The target is a DUF86 domain-containing protein from the unclassified Parcubacteria group, a small and largely helical protein; the sequence used may be one domain of it. The binder is a nanobody, a single antibody domain of 114 residues that reaches its target mainly through three loops, CDR1, CDR2 and CDR3. Both chains are numbered sequentially from their first residue, so the numbers do not follow an antibody scheme.

Target sequence: MPLDKESIQERIGKLSQIIKLLDQYKGESEEDFLVDFTINSAAQFNLIIGIEIIVDIGSHILNELYQVRPKEYQEVITALGEQEIISKEFAVENSDMPKFRNFVIHQYEDVDMKQVHAYLQKAPNVFRKFAEYFMDLLEKQA

Starting nanobody: DVQLQESGGGLVQAGGSLRLSCAASGSLDDAVAVGWWRQAPGKEREFVARIFMSGSIKLADSVKGRFTISIDSAENTLALQMNRLKPEDTAVYYCFAFYSKDYWGQGTQVTVSS

The site lies on two helical stretches of the target. One, near the start of the chain, offers Gln9, Ile12, Ser16, Ile19 and Lys20. The other, near the end, offers Arg128, Ala131, Glu132, Met135, Asp136 and Glu139. It is therefore a greasy strip (Ile12, Ile19, Met135) edged by charge, with acids clustered on the later helix and basic Lys20 and Arg128 elsewhere. In the starting model, CDR1 Asp30 paired with target Lys20, CDR2 Arg50 and Lys58 faced the acids, and Phe52, Met53 and CDR3 Phe98 covered greasy surface. Every structure and every binding outcome described here was computed from models, and none has been measured at the bench.

The first step combined two CDR3 changes, S100G and D102S. Ser100 made light contact with target Gln9 and Glu10, while Asp102 hydrogen-bonded to Gln9. Computed binding went up, and the pair became the baseline. Gly100 still lightly touched Gln9 and Glu10, and now Gly13, whereas Ser102 had no steady contact. Losing a negative charge near the target's Glu10 may have helped, but the two changes cannot be separated.

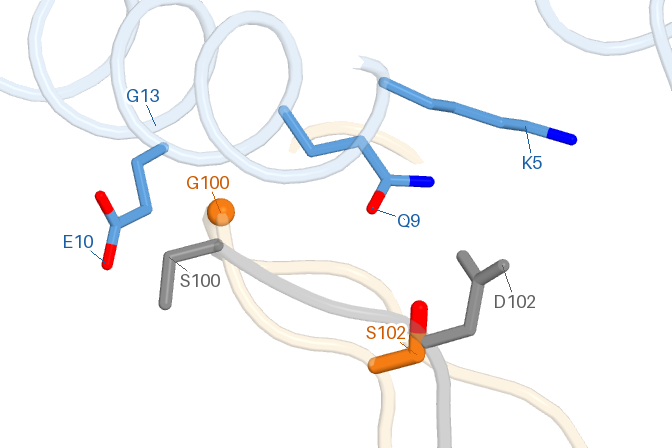
S100G and D102S, with the old side chains in gray, the new ones in orange and target residues Lys5, Gln9, Glu10 and Gly13 in blue. Throughout, dashed lines are the polar contacts of just the one model drawn; the discussion ignores those that don't recur across predictions.

Next came D30K in CDR1. Asp30 packed against target Lys20 and formed a salt bridge with it. The change was predicted to impair binding, so the baseline stayed. Lys30 kept a hydrogen bond to Lys20 through its backbone, but the salt bridge was gone, probably because two positive side chains repel each other.

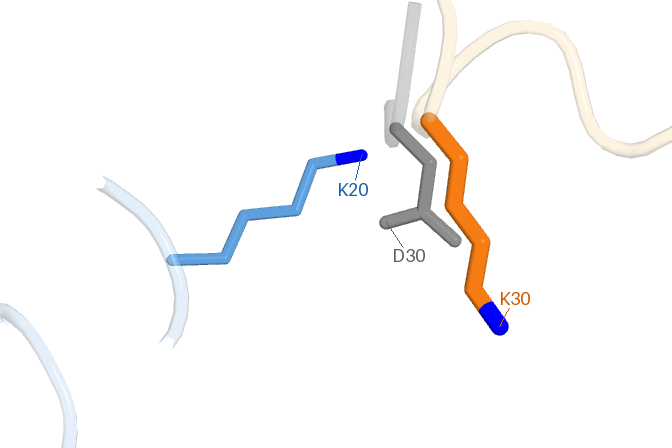
D30K beside target Lys20.

The following step paired D30N with R50Y. Asp30 held its salt bridge to Lys20, and Arg50, in CDR2, made salt bridges with target Glu132, Asp136 and Glu139. Predicted binding was greatly reduced, and the baseline was kept. The model gave no trustworthy placement, so new contacts cannot be read. Both changes remove a charge that faced its opposite, a plausible cause, though neither can be blamed alone.

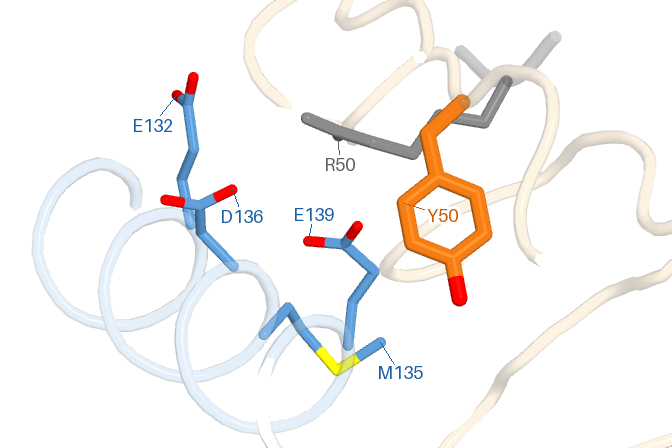
R50Y near target residues Glu132, Met135, Asp136 and Glu139.

F52Y changed a CDR2 ring that packed on target Ala131, Glu132 and Met135. It came out ahead in the prediction and was carried forward. Tyr52 packed on Glu132, Met135 and Asp136 and added a hydrogen bond to Asp136, although binder Lys58 lost its salt bridge with Glu139. The likely gain is the hydroxyl, which gives the ring a polar partner among the acids.

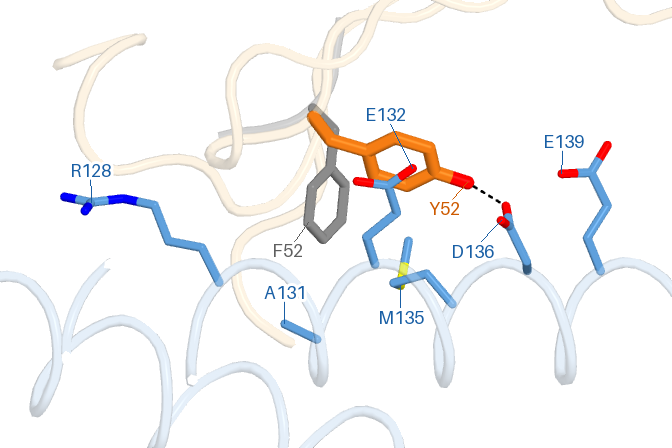
F52Y with target residues Arg128, Ala131, Glu132, Met135, Asp136 and Glu139.

The same position was changed again in Y52H, putting at stake the new hydrogen bond to Asp136 and the packing on Glu132, Met135 and Asp136. Predicted binding was essentially unchanged, and Tyr52 remained in the baseline. His52 packed on Ala131 and Glu132 and lost the hydrogen bond, while Lys58 regained its salt bridge with Glu139 and Ala33 packed on Met135. These gains may have offset the loss.

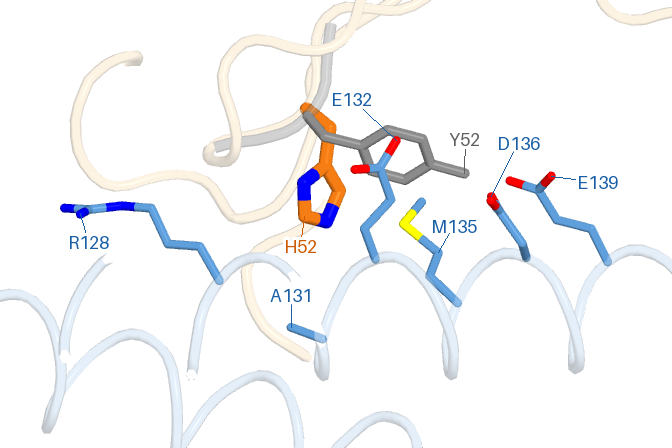
Y52H with target residues Arg128, Ala131, Glu132, Met135, Asp136 and Glu139.

A33M in CDR1 and G100L in CDR3 were then made together. Ala33 lay lightly against target Met135, and Gly100 grazed Gln9, Glu10 and Gly13. The predicted effect was strongly negative, and neither change was kept. No reliable placement emerged. Both new side chains are much larger than the old ones, so crowding is a reasonable guess, but the step cannot say at which position.

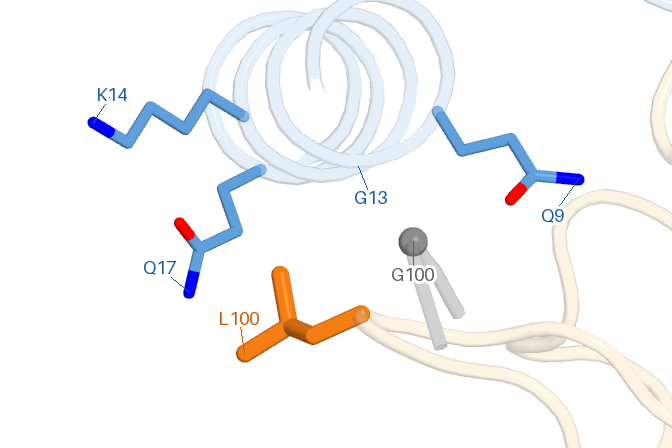
G100L near target residues Gln9, Gly13, Lys14 and Gln17.

M53E replaced a greasy CDR2 side chain that packed on target Ser16, Ile19 and Arg128. Computed binding went down, leaving the baseline as it was. Glu53 did form a salt bridge with Arg128, but Asp30 lost its salt bridge with Lys20 and Val32 its packing on Ile12. One new charge pair apparently did not repay the lost greasy contact.

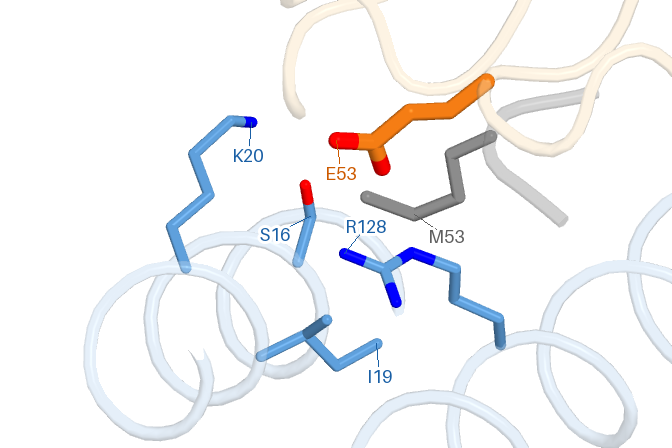
M53E with target residues Ser16, Ile19, Lys20 and Arg128.

At the neighboring CDR2 position, S54R changed a small residue that packed on target Arg128 and hydrogen-bonded to Glu132. It came out far behind in the prediction and was dropped. The model offered no dependable arrangement to inspect. A long, positive side chain beside Arg128 probably brings both crowding and repulsion.

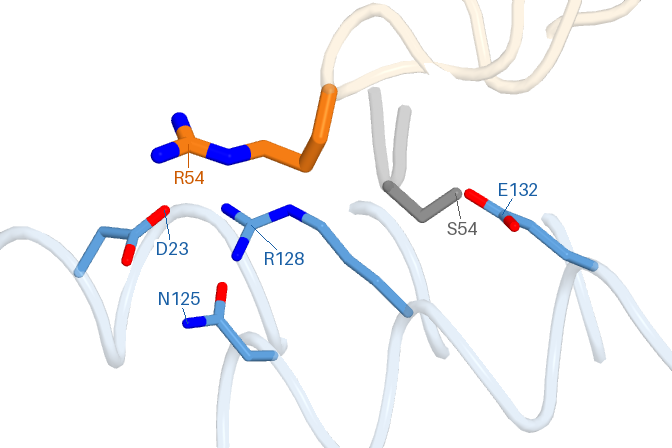
S54R near target residues Asp23, Asn125, Arg128 and Glu132.

M53W and F98Y were made as a pair. Met53 packed on target Ser16, Ile19 and Arg128, while Phe98, in CDR3, packed on Gln9, Ile12 and Met135. Predicted binding was improved, and both changes entered the baseline. Trp53 kept all three of its predecessor's neighbors, added Ala131 and Glu132, and hydrogen-bonded to the backbone of Arg128. Tyr98 packed on Met135 alone, and Ser56 lost its hydrogen bond to Glu132. The broader contact of Trp53 is the more visible gain, yet the pair was not split.

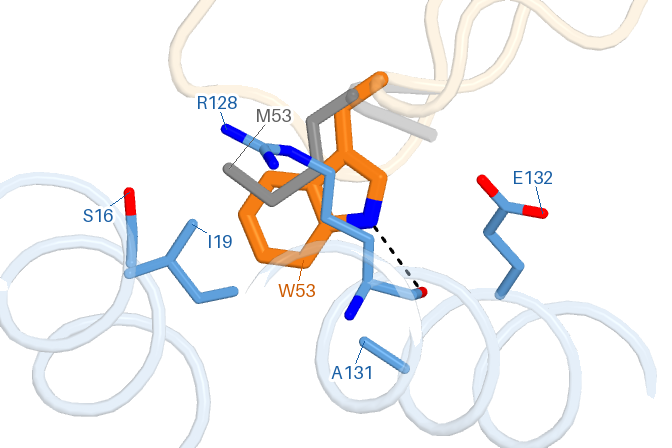
M53W with target residues Ser16, Ile19, Arg128, Ala131 and Glu132.

A33P and G100Q came next. By now Ala33 packed on target Met135, and Gly100 lightly touched Gln9 and Ile12. Binding was predicted to be much poorer, and the baseline stood. Again the placement could not be trusted. Proline restricts the backbone and glutamine adds bulk where glycine had none; either could be responsible.

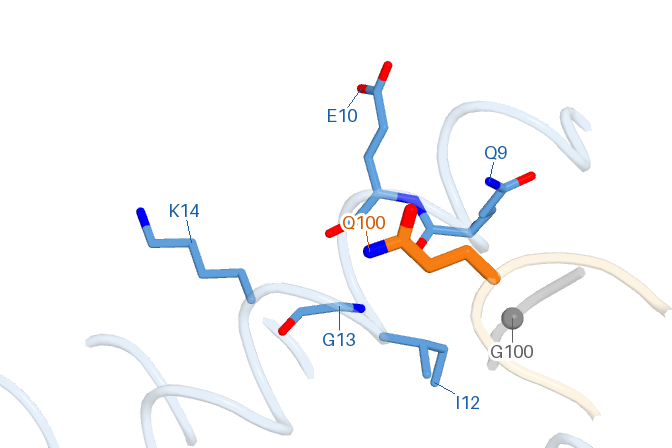
G100Q, laid onto the earlier design's pose, near target residues Gln9, Glu10, Ile12, Gly13 and Lys14.

W53L tested the new tryptophan by itself. Trp53 packed on target Ser16, Ile19, Arg128, Ala131 and Glu132 and hydrogen-bonded to the backbone of Arg128. Computed binding fell sharply, so Trp53 stayed. Leu53 had no reliable modelled position. Leucine is greasy but smaller, and it cannot make the hydrogen bond, which suggests that grease alone is not enough here.

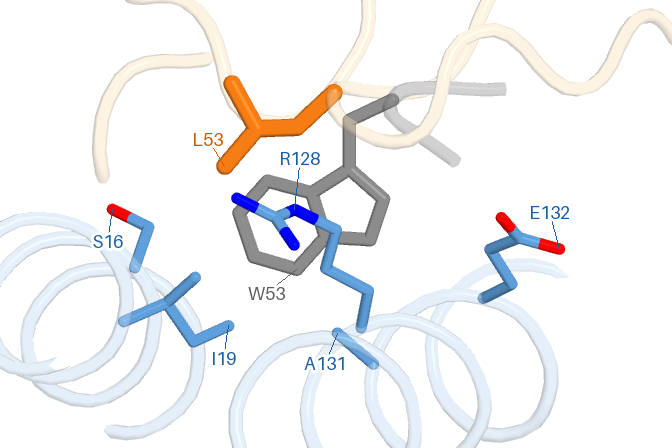
W53L with target residues Ser16, Ile19, Arg128, Ala131 and Glu132.

Y99F removed a single hydroxyl in CDR3, from a tyrosine in light contact with target Gln9, Ile12 and Gly13. The predicted loss was large, and Tyr99 was retained. Phe99 had no steady contact with the target. Such faint contacts do not explain so large a drop.

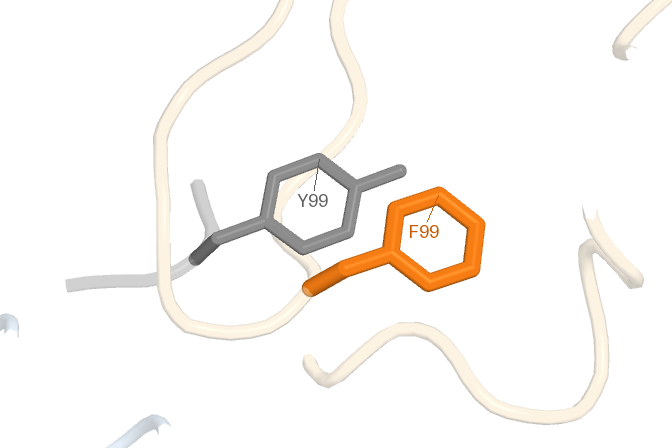
Y99F, with no target residue close enough to be drawn.

Y52A took away the CDR2 ring that packed on target Glu132 and Asp136 and hydrogen-bonded to Asp136. Binding was predicted to be far weaker, and the baseline was unchanged. No trustworthy placement was found. Alanine offers neither a ring nor a polar group, so both kinds of contact would be lost.

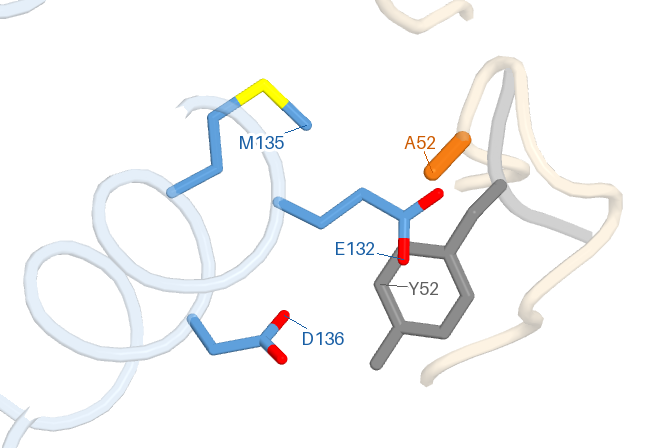
Y52A with target residues Glu132, Met135 and Asp136.

R50Q exchanged a charged CDR2 side chain, which made salt bridges with target Asp136 and Glu139, for a neutral one. The predicted effect was positive, and Gln50 joined the baseline. It touched Met135, Asp136 and Gln141 only lightly. Elsewhere, Asp30 gained a hydrogen bond to Ser16, Val32 packed on Ile12, and Trp53 reached Leu15. The gain may come from this better fit around the first helix rather than from Gln50's own contacts.

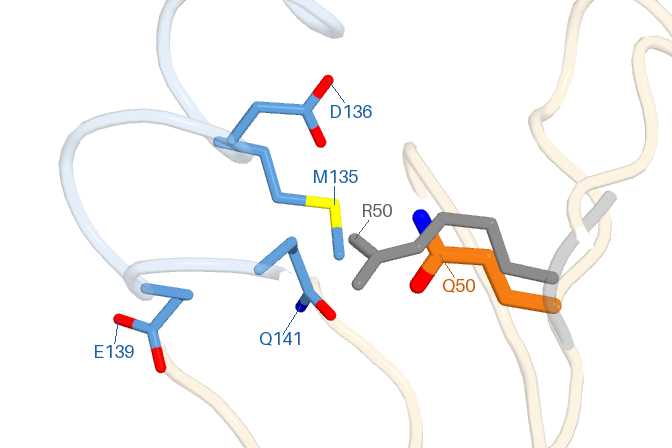
R50Q with target residues Met135, Asp136, Glu139 and Gln141.

G100S and S102D, made together, restored the starting residues at two CDR3 positions. Gly100 lightly touched target Lys5, Ile8, Gln9 and Ile12, and Ser102 hydrogen-bonded to Glu139. Predicted binding dropped steeply, and the baseline held. The whole pose shifted: Asp102 hydrogen-bonded to Gln9, while Val32 lost Ile12 and Trp53 lost Leu15. Repulsion between Asp102 and the target's acids may contribute, but the pair remains unresolved.

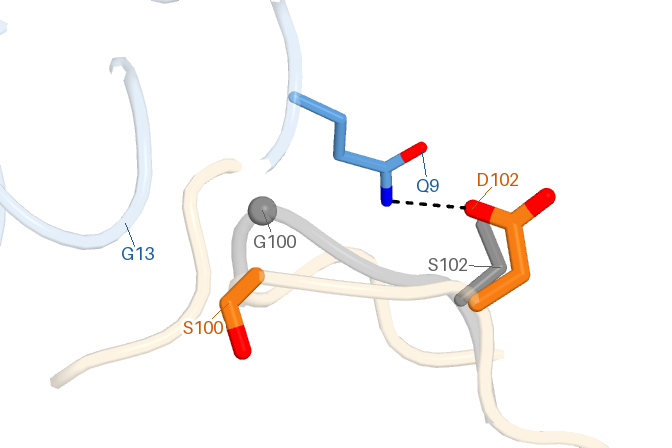
G100S and S102D, with the old binder laid onto the new pose, near target residues Gln9 and Gly13.

Y98H altered a CDR3 ring packed on target Met135 and Glu139. It was computed to bind much less well and was not kept. His98 still packed on Met135 and gained a hydrogen bond to Glu139, but the pose moved, and Val32 lost Ile12 and Ala33 lost Met135. The local contacts look adequate, so the penalty seems to lie in that shift.

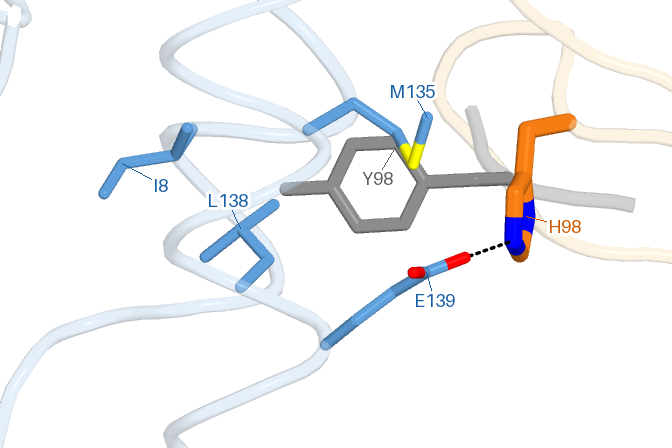
Y98H with target residues Ile8, Met135, Leu138 and Glu139.

W53L returned alongside S54K. Trp53 now packed on target Ile12, Leu15, Ser16, Ile19, Arg128, Ala131 and Glu132, with its hydrogen bond to the Arg128 backbone; Ser54 hydrogen-bonded to Glu132 through both backbone and side chain. The pair came out far behind, and the baseline survived. No dependable placement resulted. W53L had already failed alone in the predictions, so the share due to Lys54 is unknown.

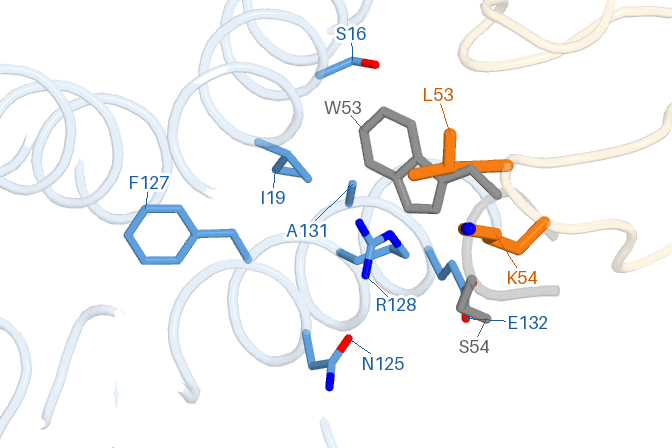
W53L and S54K near target residues Ser16, Ile19, Asn125, Phe127, Arg128, Ala131 and Glu132.

Y52H and W53Q changed adjacent CDR2 rings. Tyr52 packed on target Glu132 and Asp136 and hydrogen-bonded to Asp136, while Trp53 held the broad contact just described. A large fall in computed binding followed, and neither change was adopted. The model could not place the pair reliably. Y52H had been neutral in an earlier background, so the loss of Trp53's greasy surface is the likelier problem, though not a proven one.

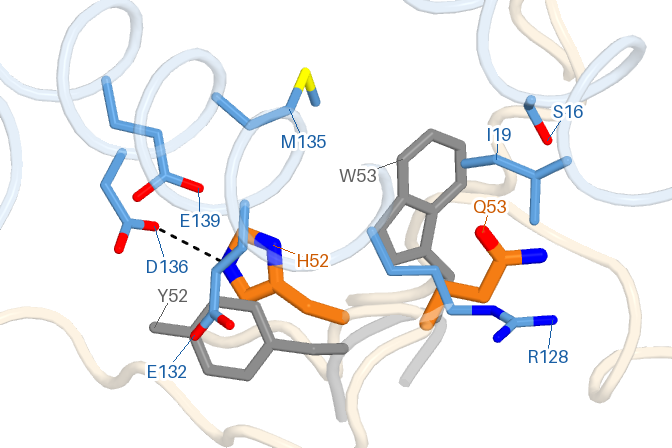
Y52H and W53Q with target residues Ser16, Ile19, Arg128, Glu132, Met135, Asp136 and Glu139.

The best design overall is therefore the one reached with R50Q. It carries S100G, D102S, F52Y, M53W, F98Y and R50Q, and is predicted to bind far better than the starting nanobody.

Best design: DVQLQESGGGLVQAGGSLRLSCAASGSLDDAVAVGWWRQAPGKEREFVAQIYWSGSIKLADSVKGRFTISIDSAENTLALQMNRLKPEDTAVYYCFAYYGKSYWGQGTQVTVSS

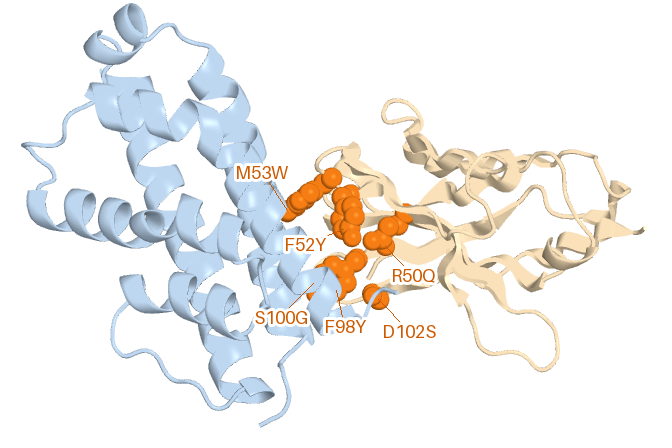
The whole complex, with the target in pale blue, the binder in pale orange and the side chains that differ from the start as orange spheres.

The predictions favor a binder that sets aromatic side chains across the two helices and keeps its charges few and well matched. Position 53 carries the most contact and favors tryptophan, which spans Ile12 to Ile19 on one helix and Arg128 to Glu132 on the other; leucine fell far short of it, and glutamate was worse than methionine. Position 52 needs a ring with some polarity, near Glu132 and Asp136: tyrosine was favored over phenylalanine, histidine matched it in one background, and alanine failed badly. In CDR3, tyrosine is favored over histidine at 98 and over phenylalanine at 99, the latter for reasons the contacts do not show.

Position 30 favors an acid facing Lys20, and lysine there should be avoided. Position 54 favors small serine beside Glu132, with arginine a poor choice near Arg128. At position 50, neutral glutamine was preferred to arginine despite the lost salt bridges, a reminder that more charge pairs need not mean better predicted binding. Small residues look safest at 33 and 100, and serine rather than aspartate at 102, but those positions were only ever changed in pairs, so that advice is more tentative.